User: The target is 5-hydroxyisourate hydrolase.

Target sequence: MPVAGGRITTHVLDTSKGVPAAGVRIELFILHRDGEKENKMKVAESLTNADGRLDAPLLEGGKLEQAVYELQFNVEGYYAQRPFEELGQVLWTVVPIRFAVSDDASHYHIPLLIAPGGYSTYRGS

Starting nanobody: QVQLVESGGGLVQAGGSLRLSCAASGSIADAAYVGWYRQAPGKQRELVAAIIIGRGPQYADSVKGRFTLSRDNAKNTVYLQMNSLKPEDTAVYYCNVFLDEFYWGQGTQVTVSS

Here is the predicted structure of the unmutated complex.
Amino acid sequence: MPVAGGRITTHVLDTSKGVPAAGVRIELFILHRDGEKENKMKVAESLTNADGRLDAPLLEGGKLEQAVYELQFNVEGYYAQRPFEELGQVLWTVVPIRFAVSDDASHYHIPLLIAPGGYSTYRGS
Amino acid sequence: QVQLVESGGGLVQAGGSLRLSCAASGSIADAAYVGWYRQAPGKQRELVAAIIIGRGPQYADSVKGRFTLSRDNAKNTVYLQMNSLKPEDTAVYYCNVFLDEFYWGQGTQVTVSS
Repeated sequence: MPVAGGRITTHVLDTSKGVPAAGVRIELFILHRDGEKENKMKVAESLTNADGRLDAPLLEGGKLEQAVYELQFNVEGYYAQRPFEELGQVLWTVVPIRFAVSDDASHYHIPLLIAPGGYSTYRGS
Repeated sequence: QVQLVESGGGLVQAGGSLRLSCAASGSIADAAYVGWYRQAPGKQRELVAAIIIGRGPQYADSVKGRFTLSRDNAKNTVYLQMNSLKPEDTAVYYCNVFLDEFYWGQGTQVTVSS
């Protein structure tokens, strides 16, 4: 049976090599604000597979809420696996991507393109 | 599926110029990433230039100021203008596009003689 409701997925790509970024640890947080107070709670974690994707969505099955979320990508751990001569100095450690879910029935695919000199994100399909 | 075919490589003297083309068999207008990589004999593939969604063109330090990346979405073609070529630019150059997956061309040889 199909799983109803919205979901959060990602795809991590190493643009310095033109390949999927496998073995990137990812944490997902939900944020709630009460006035000026912000509460951040981890609601999922996963590791990218050989295709730079997750084996399952970070959230699905009716668990997606209308809220602000933050993905945290451990890119430092990924870069640590590469020979030093390929990368030079590694600048980025954890890449935080904060986004709003306004439709908890929608699919939010948030890829990350990484390289030692920069990163980019966008909403994918 | 999208197929990519590079062209425009060849032999050129140091200081010369070449323009590489990468023709796609389908639309690349929605590509999140288009880029050029190169691989010299005995070396690992390295990024040369890329256009990344939400950012302008990006270049490797070794080619910055000499190479210019552009694309023509109406023609489904990516270009790399290479000026002031040096012997160390000798490599096979590969076009790369990310839509739903990475797509790669088969490469075009660039040889820069001293």

All structures and binding effects here are computed predictions, not laboratory measurements.

The first round mutates the binder from I to S at position 53 and F to N at position 102. I53 touches target Y122, and F102 covers target L13, G18, V19 and P20. Does affinity go up or down?

Model: Far down, by prediction. No reliable binding pose emerges. Losing hydrophobic contact is a plausible cause, though neither mutation can be singled out. The starting design remains the reference.

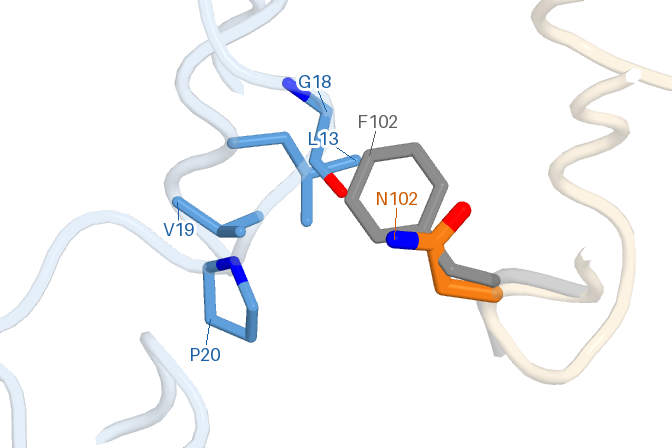
F to N at position 102, overlaid on the earlier pose, with the old side chain gray, the new orange, and target L13, G18, V19 and P20 blue. In every panel, a dashed line is a polar contact in that particular model; the text counts only contacts that most of the models share.

User: Binder R55 grazes target Y119 and S120. How would you describe the impact of R to L at position 55?

Model: Negligible, most likely. Leucine rests against target S120 while binder Y37 loses its packing with target T15, perhaps an even trade. The reference stays.

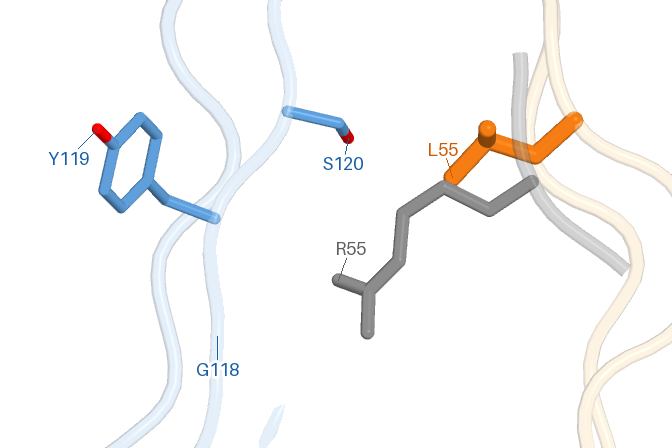
R to L at position 55, beside target G118, Y119 and S120.

User: Binder F98 lies against target H11 and L13. Predict how F to E at position 98 shifts affinity.

Model: Downward; predicted affinity drops. Glutamate hydrogen-bonds to target H11 and Y122, but that probably cannot repay burying a charge and losing the ring's packing.

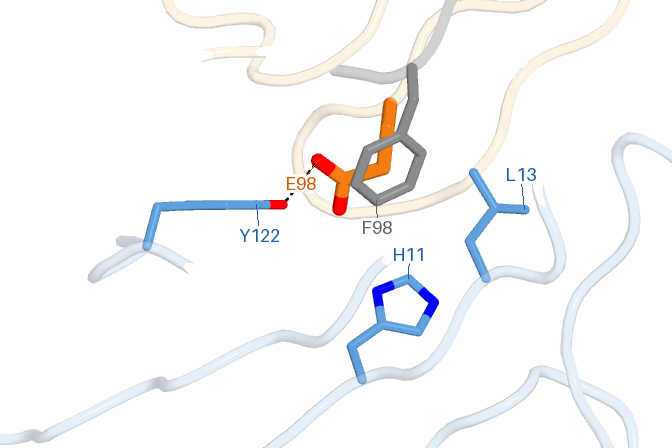
F to E at position 98, with target H11, L13 and Y122.

User: Binder Y33 contacts target T15, and R55 skims target Y119 and S120. Is binding better with Y to D at position 33 and R to K at position 55?

Model: No, it is predicted to be far worse. The model finds no dependable pose. Replacing a ring with a charge is the more drastic change, but the effects cannot be separated.

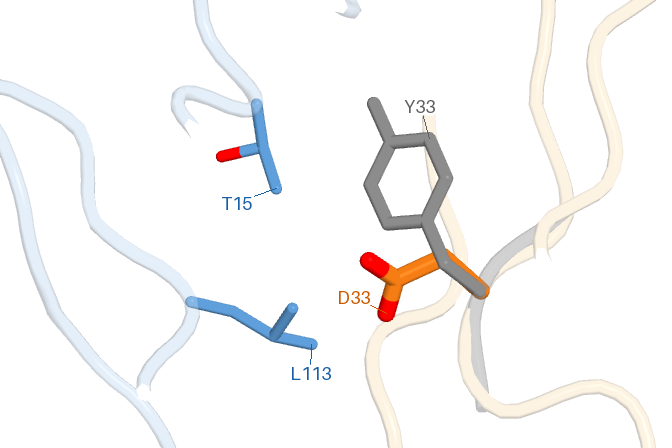
Y to D at position 33, overlaid on the earlier pose, with target T15 and L113.

User: Binder F98 meets target H11 and L13, and the backbone of D100 hydrogen-bonds to target R53. Do F to L at position 98 and D to W at position 100 push affinity up or down?

Model: Down, the model suggests. The binder's placement is too uncertain for contacts to explain why.

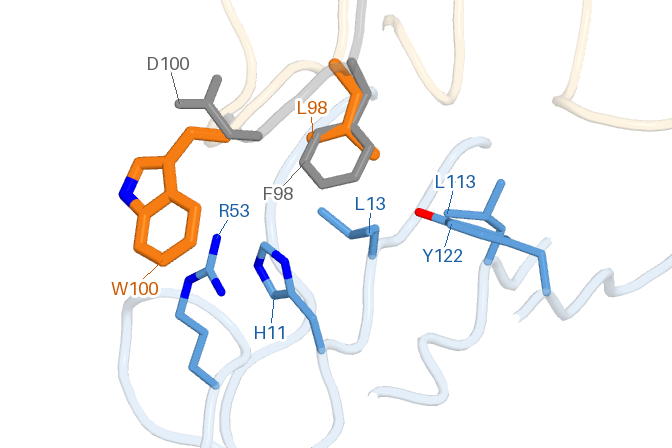
F to L at position 98 and D to W at position 100, with target H11, L13, R53, L113 and Y122.

User: What is the impact of F to M at position 98, again replacing the ring on target H11 and L13?

Model: Negligible, as modelled, so the reference keeps F98. Methionine holds target L13 but not H11, and new contacts form with target S120 and G118 elsewhere. A long hydrophobic side chain seems an adequate substitute.

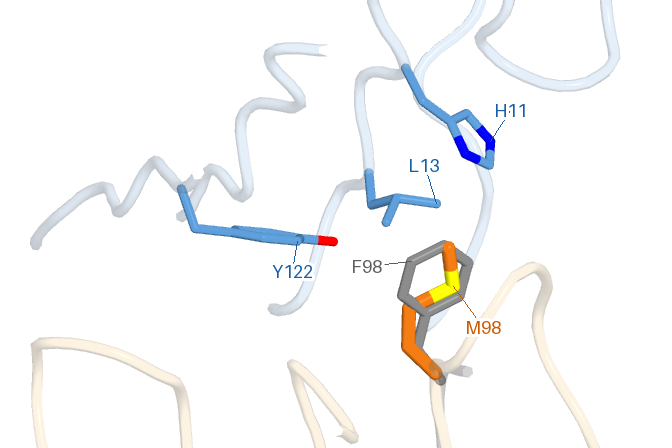
F to M at position 98, near target H11, L13 and Y122.

User: Binder I53 leans on target Y122. Which way does I to V at position 53 shift affinity?

Model: Neither direction; predicted affinity is about unchanged. Valine still reaches Y122, so the extra carbon appears dispensable. The reference keeps I53.

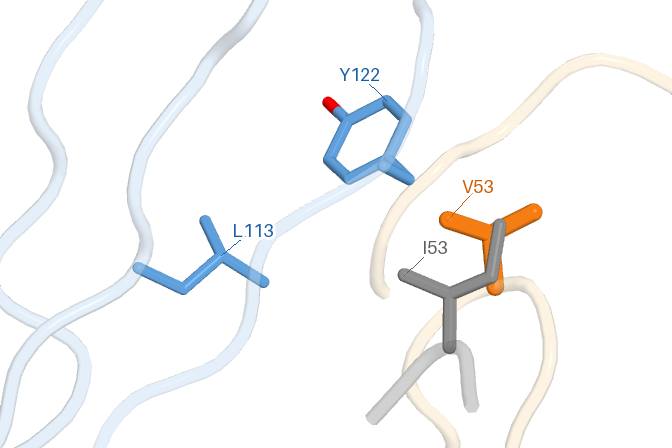
I to V at position 53, with target L113 and Y122.

User: Binder P57, in CDR2, has no stable contact with the target. Is binding better with P to T at position 57?

Model: Yes, far better in the prediction, and this becomes the reference. Threonine makes no stable contact either, but binder I52 now meets target T15, the I53 backbone hydrogen-bonds to target S120, and R55 settles against target G118. Binder Y37 loses its packing with target T15, and Q44 its bond to target E86. Removing proline's constraint may let the loop seat better.

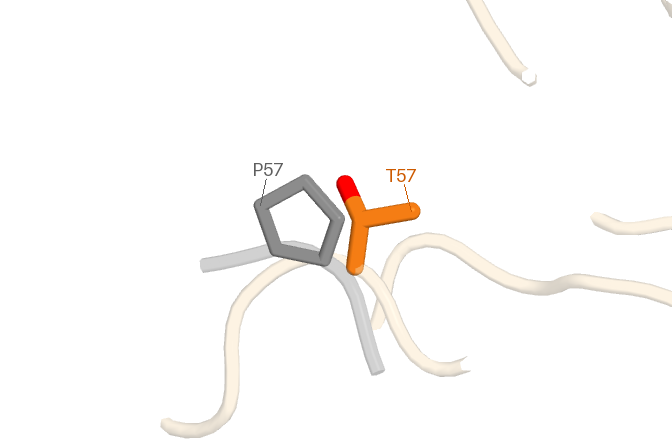
P to T at position 57, with no target residue close enough to draw.

User: Does F to G at position 98, removing the ring against target H11 and L13, push affinity up or down?

Model: Down, by prediction. Glycine makes no lasting contact, and binder D100 loses its bond to target R53. Neighbors pick up H11 and L13, apparently without making up the loss.

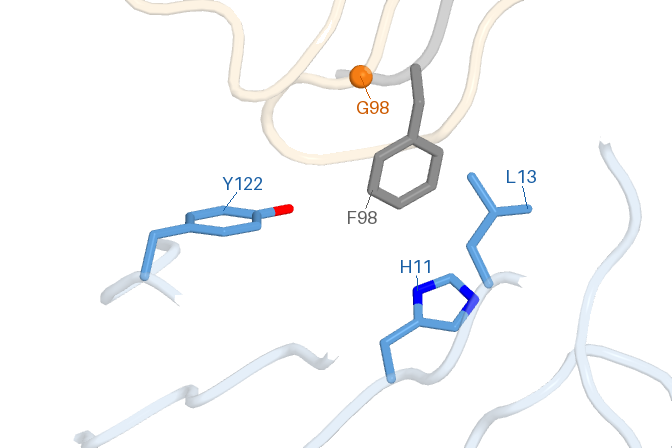
F to G at position 98, beside target H11, L13 and Y122.

User: Binder I53 now engages target S120 and Y122, while F98 touches target H11 and L13. How would you describe I to G at position 53 with F to L at position 98?

Model: Strongly negative, most likely. Glycine loses both contacts, and leucine keeps only L13. Thinning two hydrophobic patches together may be too costly, though each mutation's share is unknown.

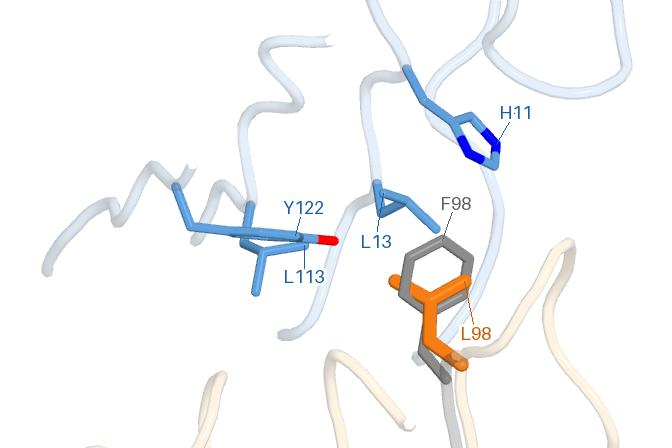
F to L at position 98, with target H11, L13, L113 and Y122.

User: Binder G54 brushes target S120. Predict the direction for G to A at position 54.

Model: Downward; computed affinity drops. Alanine only grazes target S120 and T121, and binder I52 loses its packing with target T15. The loop may need glycine's backbone freedom.

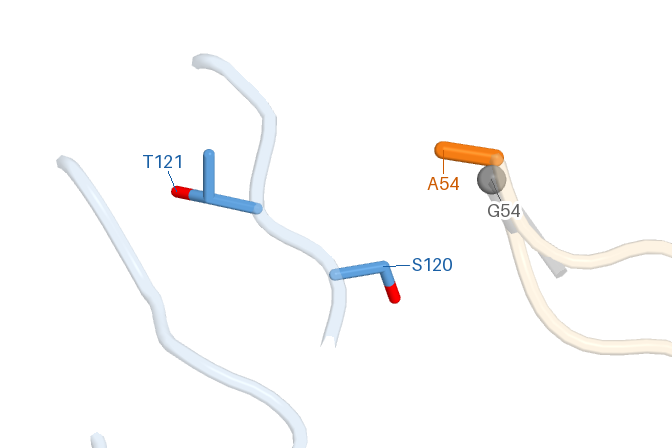
G to A at position 54, near target S120 and T121.

User: Binder Y33 rests on target T15. Is binding better with Y to F at position 33?

Model: Yes, it is predicted to be better, making this the reference. Phenylalanine keeps T15, while binder I52 loosens from T15 and F102 from target P20. The contacts don't explain the gain; possibly the hydroxyl is costly to bury.

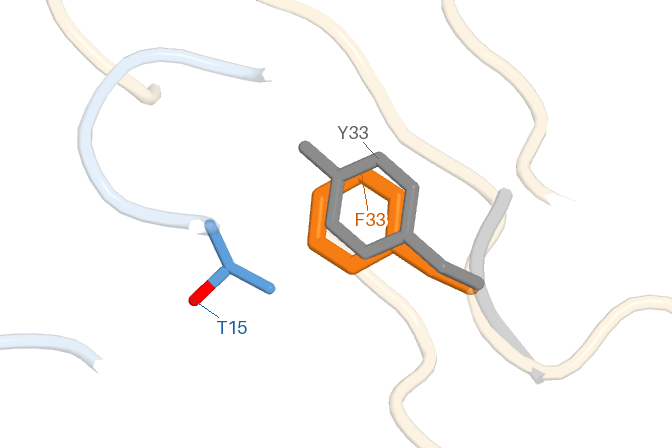
Y to F at position 33, beside target T15.

User: In CDR1, A32 touches target Y122 and F33 touches target T15. Do A to P at position 32 and F to L at position 33 push affinity up or down?

Model: Up, the model says, and both join the reference. Those contacts persist and binder F98 gains target L113, although hydrogen bonds to the target backbone at K17 and G18 disappear. Proline may steady the loop, or leucine may fit better; neither is tested alone.

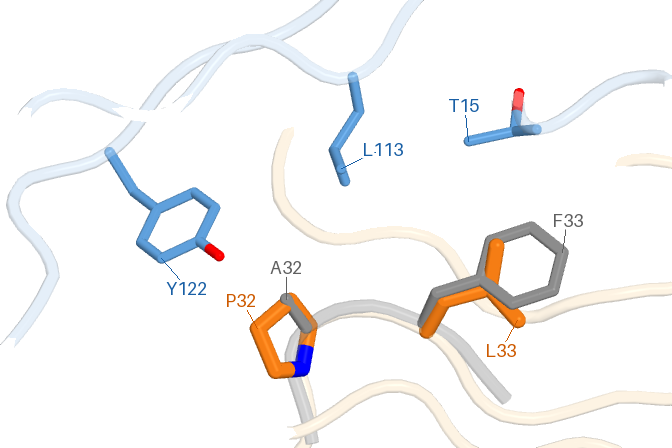
A to P at position 32 and F to L at position 33, with target T15, L113 and Y122.

User: Binder R55 lies along target G118, Y119 and S120, and F98 against target H11, L13 and L113. What is the impact of R to H at position 55 with F to P at position 98?

Model: Strongly negative, as predicted. Histidine keeps Y119 and S120 and bonds to the Y119 backbone, but proline scarcely reaches L13. Losing the ring plausibly hurts, though histidine may contribute.

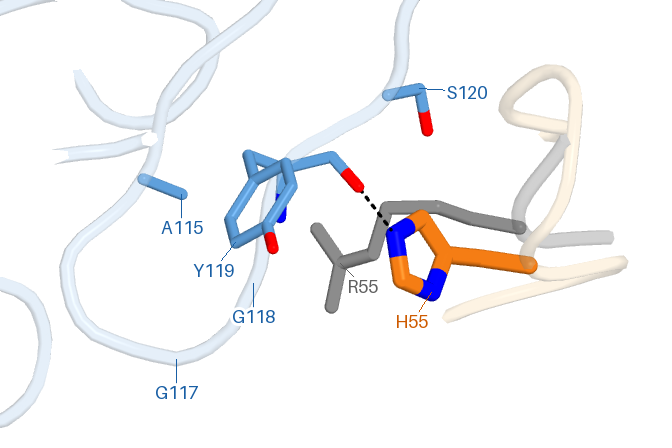
R to H at position 55, with target A115, G117, G118, Y119 and S120.

User: Binder I53 contacts target Y122 and bonds through its backbone to target S120. Predict the shift with I to P at position 53.

Model: Downward; expected affinity drops sharply. Proline keeps both interactions and gains target L113, which binder F98 loses. Contacts alone hardly explain so large a fall; backbone strain might.

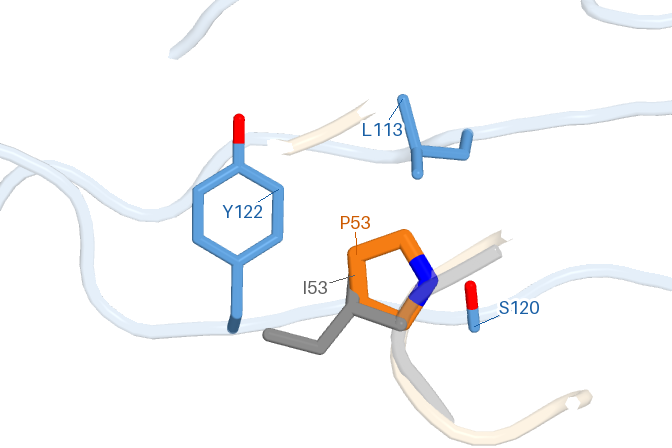
I to P at position 53, near target L113, S120 and Y122.

User: Binder P32 sits against target Y122, and I52 lightly touches target T15, L113 and S120. Is binding better with P to V at position 32 and I to N at position 52?

Model: No, far worse in the model. Valine keeps Y122 and gains L113 as binder F98 loses it, while asparagine's contacts stay faint. A polar group in a greasy spot or a looser CDR1 could be responsible.

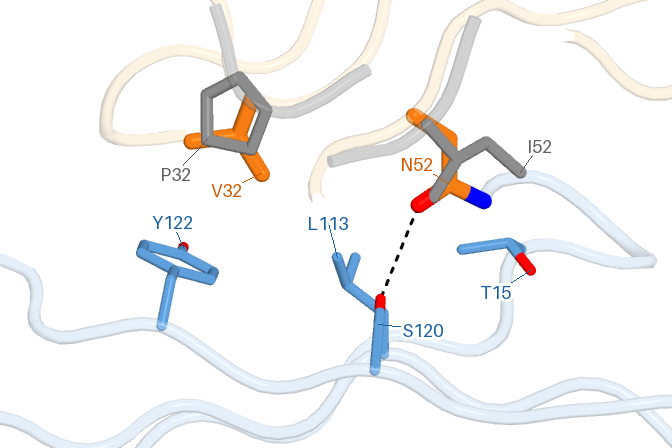
P to V at position 32 and I to N at position 52, with target T15, L113, S120 and Y122.

User: Binder F102 covers target L13, G18 and V19. Does F to D at position 102 move affinity up or down?

Model: Down, by prediction. Aspartate only skims L13 and G18. Despite new hydrogen bonds from the binder's framework, a short charged side chain seems ill suited to this nonpolar patch.

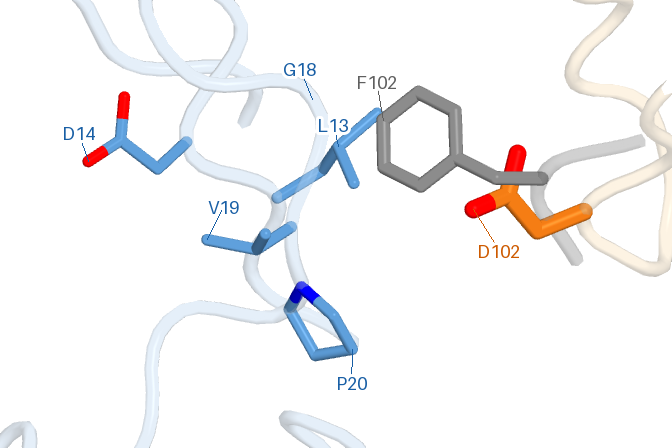
F to D at position 102, with target L13, D14, G18, V19 and P20.

User: Binder P32 meets target Y122, and G54 grazes target S120. How would you describe P to E at position 32 with G to N at position 54?

Model: Negative, most likely. Glutamate hydrogen-bonds to target H11 and Y122, and asparagine to the target's T121 backbone, while binder F98 loses target L113. Burying a charge or giving up glycine may outweigh the new bonds.

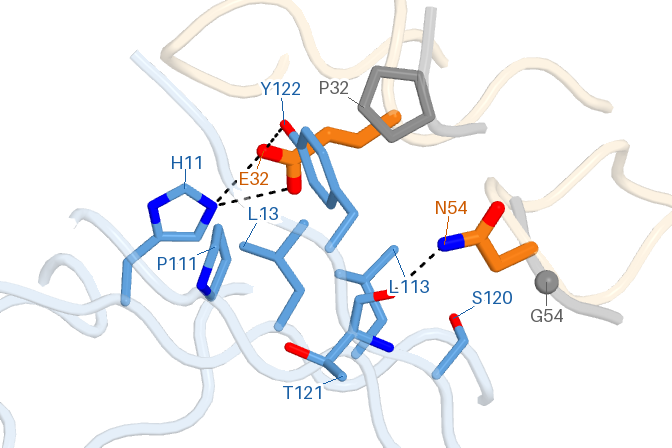
P to E at position 32 and G to N at position 54, with target residues including H11, L113, T121 and Y122.

User: Which design is best overall, and what does this target want?

Model: The best carries P to T at position 57, A to P at position 32 and Y to L at position 33, by way of F. It is predicted to bind far better than the start, with a confidently modelled interface.

Final sequence: QVQLVESGGGLVQAGGSLRLSCAASGSIADAPLVGWYRQAPGKQRELVAAIIIGRGTQYADSVKGRFTLSRDNAKNTVYLQMNSLKPEDTAVYYCNVFLDEFYWGQGTQVTVSS

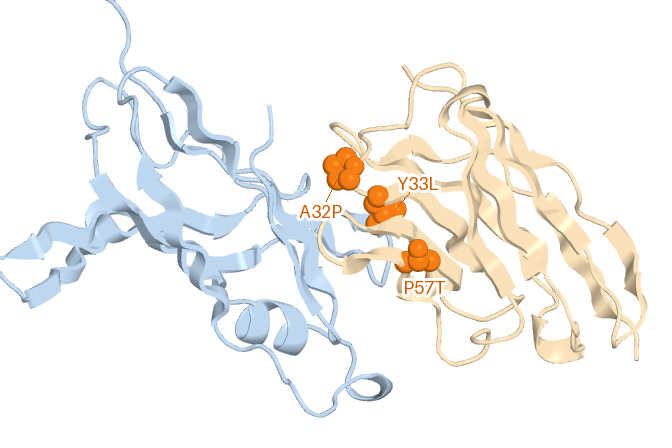
The final complex, with the target pale blue, the binder pale orange and side chains that differ from the start as orange spheres.

The predictions favor a largely hydrophobic binding face. In CDR3, that means bulky nonpolar side chains: F98 against target H11, L13 and L113, and F102 over target L13, G18 and V19. Methionine is tolerated at 98 in the starting design. In CDR1, nonpolar P32 and L33 together suit target Y122 and T15. In CDR2, the model favors a branched hydrophobic residue at 53 against target Y122, glycine at 54, and threonine over proline at 57, with R55 lying along target G118 to S120.

Hydrogen bonds involving backbone atoms link binder Y37 to target T15, binder I53 to target S120 and binder D100 to target R53, while binder W104 covers target G18.

The predictions disfavor shrinking the hydrophobic anchors drastically, proline at 53, and acidic residues at 98 or 102, even when new hydrogen bonds appear.